User: The target is the copper chaperone CopZ from Bacillaceae.

Target sequence: METIIFNVEGMSCGHCVNSIKEALNELEGVCHSNVSLDDKTVEVKYDTSVIDVSKVREAIVDTGYQVIA

Starting binder: GPEEEDEVIRIFSSLSLDELERRAKRVTERAESLISEEARARIEHPLSLAERFKRAGEYKKAKRLLLNIVGIFLEVPKAKEIAVEEAEKIKAAQ

A model of the two together, with the target as the first chain:
């Protein structure tokens, strides 16, 4: 299990939060996610033996928001 | 308020992918001259991405993204007015 924090631009509404959480919950290997509108971050705890970080990042980008780091 | 915005999202979510796309494009086109360049970019980028997902057969991703665009409309006052009007038309047709 590893935890990563993505900096994400464009998040400004509650529907954005739910959409990102839904996309991450659909991924096998994602255990927990926390989306902070105030900090503009998405924190993800995931199983590195099941999914790599590039797939987690792709799921966030596919919701239409930019990941900076 | 939040209850009105949730209702708008629910109404748009009841549509098929093709109808959702058509309605989202219509709201965007009607809002485009009434909103700032920054607001326009926030709407148009994910709309373009949704079109690409649809062409690639990624229908679930396309629908999720189009519903996110409806959420963005609700944050932009002129786009929100148009989206609420469109939701009322959808509801009246049901």
């Amino acid at each position: 299990m590893e935890t990563i924090i993505f900096n994400v631009e464009g998040m400004s509404c509650g529907h954005c939060v739910n959409s990102i959480k839904e996309a991450l919950n659909e991924l096998e290997g994602v255990c927990h996610s926390n989306v902070s509108l105030d900090d503009k971050t998405v924190e993800v705890k995931y199983d590195t033996s099941v999914i790599d970080v590039s797939k987690v990042r792709e799921a966030i980008v596919d919701t239409g928001y930019q990941v900076i780091a | 308020g939040p209850e009105e915005e949730d209702e708008v999202i629910r109404i748009f979510s009841s549509l098929s992918l093709d109808e959702l796309e058509r309605r989202a494009k219509r709201v965007t086109e009607r809002a485009e001259s009434l909103i700032s360049e920054e607001a326009r970019a926030r709407i148009e980028h994910p709309l373009s991405l949704a079109e690409r997902f649809k062409r690639a057969g990624e229908y679930k991703k396309a629908k999720r993204l189009l519903l996110n665009i409806v959420g963005i409309f609700l944050e932009v006052p002129k786009a929100k007015e148009i989206a609420v009007e469109e939701a009322e038309k959808i509801k009246a047709a049901q």

Model: Every structure and outcome here is predicted, and measured binding data play no part.

User: In the first round, does the binder mutation His45Tyr strengthen predicted binding to the target?

Model: No, predicted binding stays about the same. The starting design has no reliably placed binding position, and Tyr45, in the binder's third helix, makes no lasting contact with the target. The starting design remains the running best.

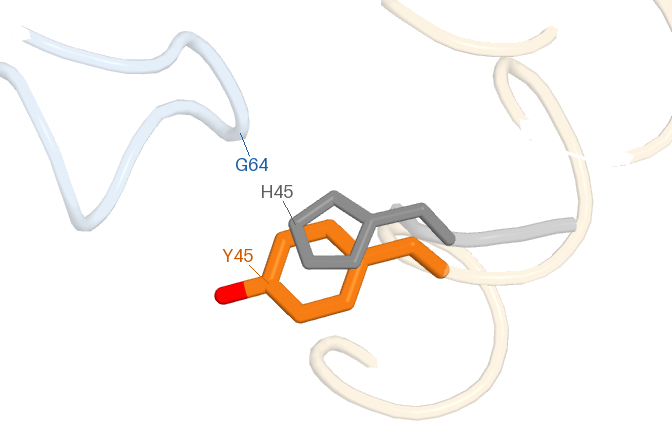
His45Tyr is shown with target Gly64, with the old side chain in gray, the new one in orange and target residues in blue. These views use one predicted model apiece and draw its polar contacts as dashes; only those that persist from model to model count as bonds in the text.

User: Could Ile9Thr weaken the interaction?

Model: Yes, it is predicted to weaken it. The mutation puts a smaller, more polar side chain in the binder's first helix. Losing hydrophobic surface may matter, but the binder's placement is uncertain both before and after, so contacts cannot confirm that. Ile9 stays.

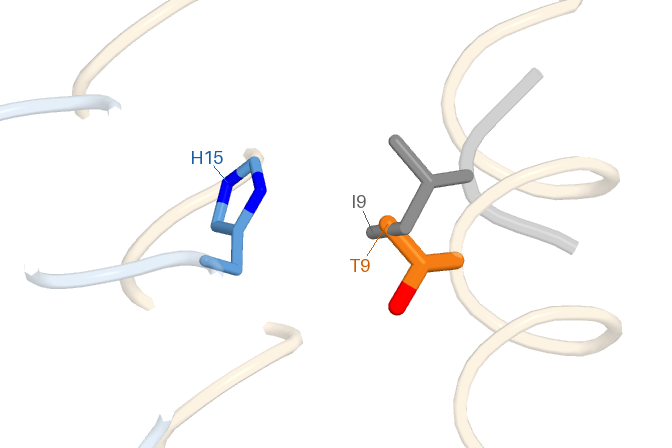
Ile9Thr is shown with target His15.

User: Would Glu5Asn leave the binder binding any differently from the running best?

Model: No, essentially no differently in the prediction. Removing this negative charge from the first helix leaves the arrangement of the complex just as unresolved, and the mutation is not kept.

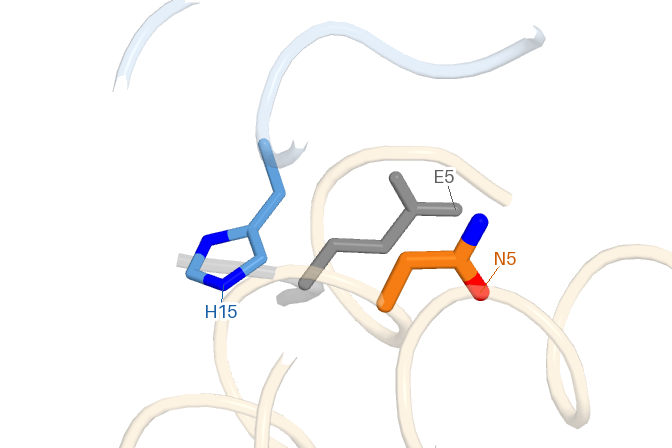
Glu5Asn is shown with target His15.

User: Does Ile72Trp strengthen binding?

Model: Yes, it strengthens predicted binding, and this becomes the running best. Position 72 is in the binder's fourth helix. The design with isoleucine has no dependable placement, and the tryptophan has no consistent target partner in this model, so its contacts do not explain the gain. In general, tryptophan offers a broad surface for burial and a ring NH that can donate a hydrogen bond.

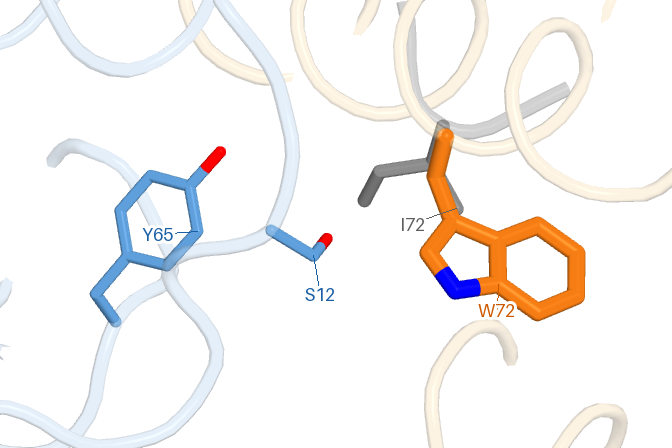
Ile72Trp is shown with target Ser12 and Tyr65.

User: Could Ile9Leu weaken the interaction?

Model: Unlikely; it should stay similar. In the running best, binder Ile9 rests against target His15, and leucine does the same. Elsewhere, the backbone of binder Leu67 gains a hydrogen bond to His15, and binder Asn68 meets target Tyr65, without a clear predicted benefit. Taken with the earlier threonine result, this suggests that position 9 suits a hydrophobic side chain of about this size. Ile9 is retained.

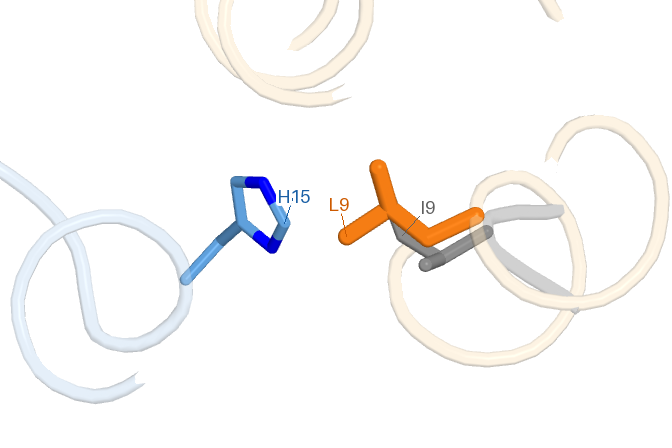
Ile9Leu is shown with target His15.

User: Would Leu34Phe together with Arg42Ile change how the binder binds?

Model: Yes, it is predicted to bind more strongly, and both mutations are carried forward. Position 34, in the second helix, has no persistent target contact with either side chain. In the third helix, Arg42 hydrogen-bonds to the backbone of target Gly10, whereas Ile42 lies against that glycine. A compact nonpolar group may suit this loop better than a long, charged one, but the phenylalanine could also help within the binder, so neither can take the credit alone.

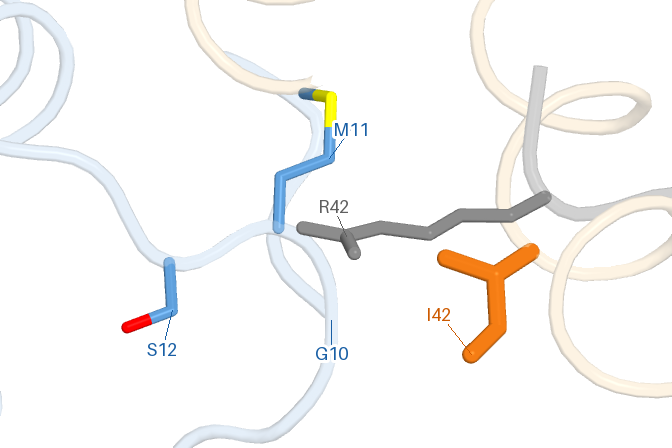
Arg42Ile is shown with target Gly10, Met11 and Ser12.

User: Does Ile42His combined with Asn68Ser strengthen binding?

Model: No, predicted binding gets much weaker, and both are discarded. In the running best, Ile42 leans on target Gly10. Asn68, in the fourth helix, hydrogen-bonds to target His15, Ser19 and the backbone of Thr63, and also sits against Cys16. After the mutations, the binder has no reliable placement. Serine is probably too short to bridge those partners as an amide can, and histidine makes position 42 more polar, but this round cannot separate the effects.

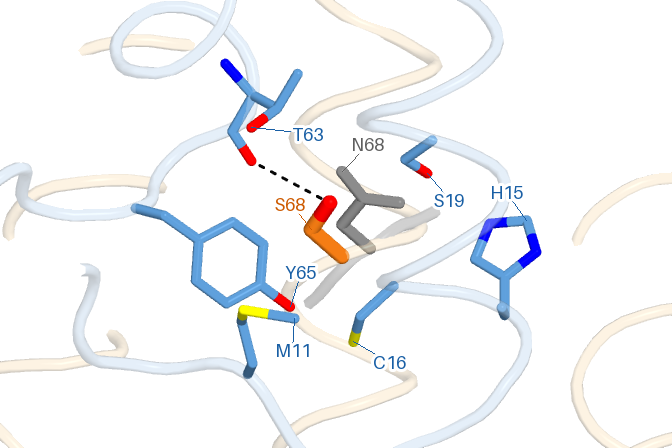
Asn68Ser is shown with target Met11, His15, Cys16, Ser19, Thr63 and Tyr65.

User: Could Phe53Arg weaken the interaction?

Model: Yes, the prediction is that it weakens it, so it is not kept. Phe53, in the binder's third helix, lies against target Asp62. Arginine forms a salt bridge with that aspartate instead, and binder Leu49 picks up a contact with target Val61. Pairing opposite charges looks attractive, but it may not repay the cost of pulling them out of water and giving up a hydrophobic side chain.

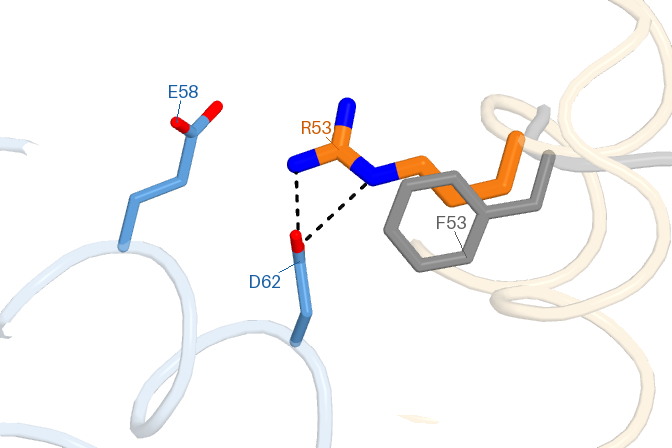
Phe53Arg is shown with target Glu58 and Asp62.

User: Would Phe53Leu leave binding any different from the running best?

Model: Yes, the binder is expected to bind much more strongly, making this the new running best. Leucine keeps the contact with target Asp62, and binder Trp72 now settles against target Cys13. Since leucine fares better than both phenylalanine and arginine, the position seems to favor a moderately sized nonpolar group, perhaps because it lets the neighboring helices seat more closely on the target.

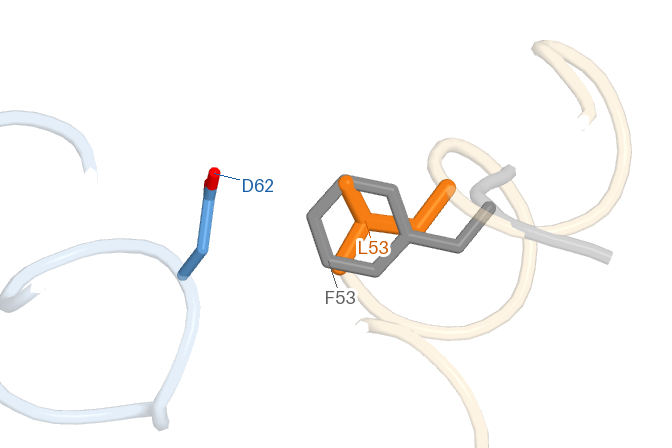
Phe53Leu is shown with target Asp62.

User: Do Lys61Arg and Leu67Phe together strengthen binding?

Model: No, predicted binding gets far weaker. Both sit in the binder's fourth helix, where Lys61 lies against target Asp62 and forms a salt bridge with it, while Leu67 only grazes target His15. With the pair changed, the model cannot place the binder with confidence. Arginine preserves the charge but changes its shape, and phenylalanine adds bulk; either could disturb the fit. Neither is kept.

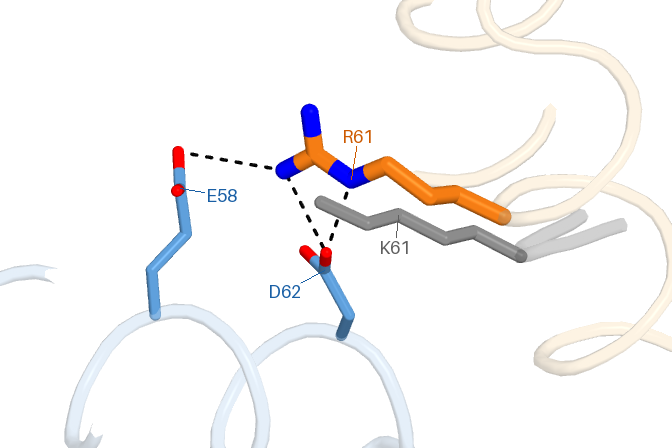
Lys61Arg is shown with target Glu58 and Asp62.

User: Could Leu67Ser with Gly71Leu weaken the interaction?

Model: Yes, it likely weakens it greatly, and the running best stands. Binder Leu67 brushes target His15, and Gly71, a turn further along the helix, just reaches target Cys13. The mutant loses any well-defined placement. Leucine may crowd a spot where glycine allows a close approach, or serine may remove needed hydrophobic support. Both rounds that replace Leu67 include another mutation, so its own importance remains open.

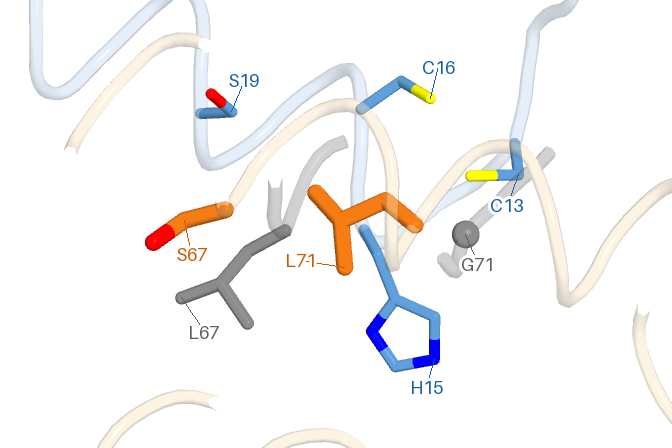
Gly71Leu and Leu67Ser are shown with target Cys13, His15, Cys16 and Ser19.

User: Would Ile43Val make the binder bind any differently?

Model: Yes, far more weakly according to the prediction, so Ile43 stays. Neither side chain at this third-helix position keeps in touch with the target, leaving the loss unexplained by interface contacts. One possibility is that isoleucine's extra carbon helps hold the binder's helices in register.

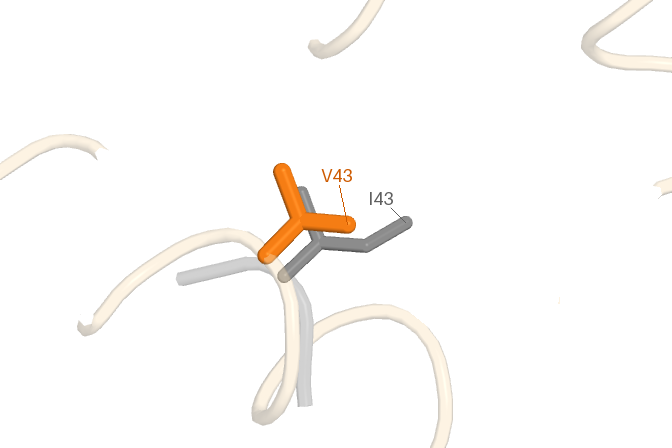
Ile43Val is shown, with no target residue near enough to be drawn.

User: Does Ala93Ser strengthen binding?

Model: No, modelled binding stays about the same. The residue is near the end of the binder's fifth helix, away from the target as either alanine or serine, so an added hydroxyl presumably has little to influence. The running best is unchanged.

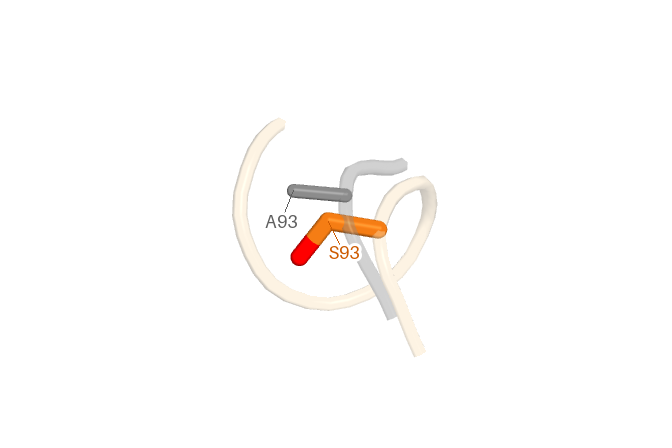
Ala93Ser is shown, with no target residue within drawing range.

User: Could Thr28Ile weaken the interaction?

Model: Yes, it is predicted to weaken it sharply, and it is dropped. Position 28, in the second helix, has no regular target contact before or after, yet the interface shifts. Binder Leu53 loses its contact with target Asp62, which binder Leu49 now touches, and binder Trp72 loses a hydrogen bond it has with target Tyr65. The larger, nonpolar side chain may rearrange the binder's helices enough to displace these distant residues.

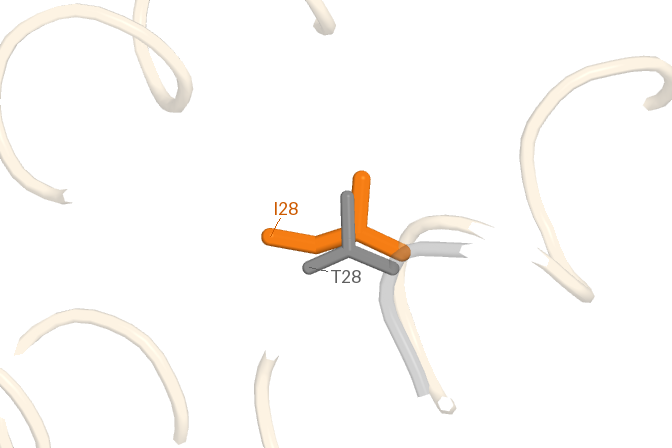
Thr28Ile is shown, with no target residue close enough to appear.

User: Would Pro46Phe leave the binder binding any differently from the running best?

Model: Yes, much more weakly in the prediction, so it is not adopted. Pro46, in the third helix, makes only glancing contact with target Gly64. With phenylalanine there, the binder's position on the target becomes uncertain. A large aromatic ring may simply not fit so near this loop.

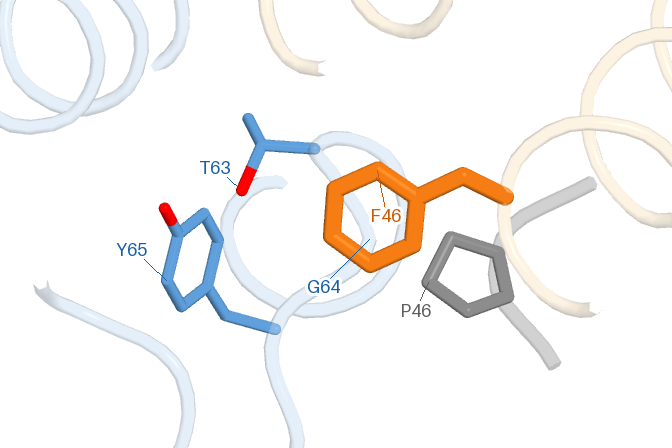
Pro46Phe is shown with target Thr63, Gly64 and Tyr65.

User: Does Pro46Ala strengthen binding?

Model: Yes, it greatly strengthens predicted binding and becomes the running best. Alanine gives up the light touch on target Gly64 and has no stable target contact of its own, while binder Lys60 comes to rest against target Glu26. Alanine is small and, unlike proline, has a backbone NH for helical hydrogen bonding. Phenylalanine also restores that NH yet fares much worse, so small size seems essential to the benefit.

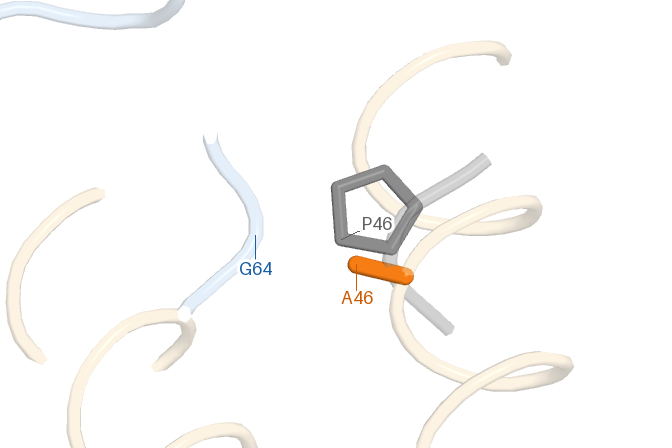
Pro46Ala is shown with target Gly64.

User: Which design is best overall?

Model: It is the one carrying Leu34Phe, Arg42Ile, Pro46Ala, Phe53Leu and Ile72Trp. It is predicted to bind far more strongly than the start, and its interface is modelled with confidence.

Final binder: GPEEEDEVIRIFSSLSLDELERRAKRVTERAESFISEEARAIIEHALSLAERLKRAGEYKKAKRLLLNIVGWFLEVPKAKEIAVEEAEKIKAAQ

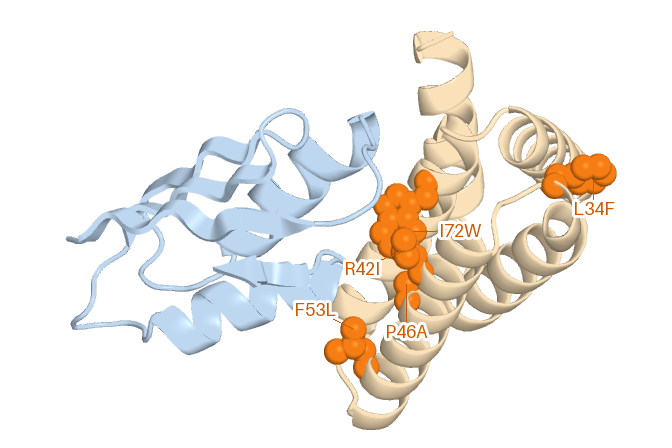
The whole final complex is shown with the target in pale blue, the binder in pale orange and the side chains that differ from the start as orange spheres.

User: What does this target want from a binder?

Model: The predictions favor an interface carried mainly by the binder's fourth helix. Position 72 suits a large aromatic residue, with tryptophan covering target Met11, Cys13, Gly64 and Tyr65 and hydrogen-bonding to Tyr65. At 68, an amide links target His15, Ser19 and the Thr63 backbone while resting on Cys16. Positive side chains meet the target's acidic residues: binder Lys60 and Arg64 form salt bridges with Glu26, and Lys61 with Asp62. Arg64 also lies along target Ser19 and Ala23, while binder Leu65 touches target Thr63 and binder Glu75 touches target Cys13. Several of these roles rest on the modelled structure alone.

Around that helix, the predictions favor medium-sized hydrophobic residues, with binder Ile9 on target His15, Ile42 on Met11 and Leu53 on Asp62, along with a small alanine at 46.

They argue against bulk at 46, arginine at 53 despite its salt bridge, and threonine at 9. They also disfavor the paired changes tried at 42 and 68, 61 and 67, and 67 and 71, though the blame within each pair is unknown. Away from the interface, they favor keeping Thr28 and Ile43, where even modest changes bring large predicted losses.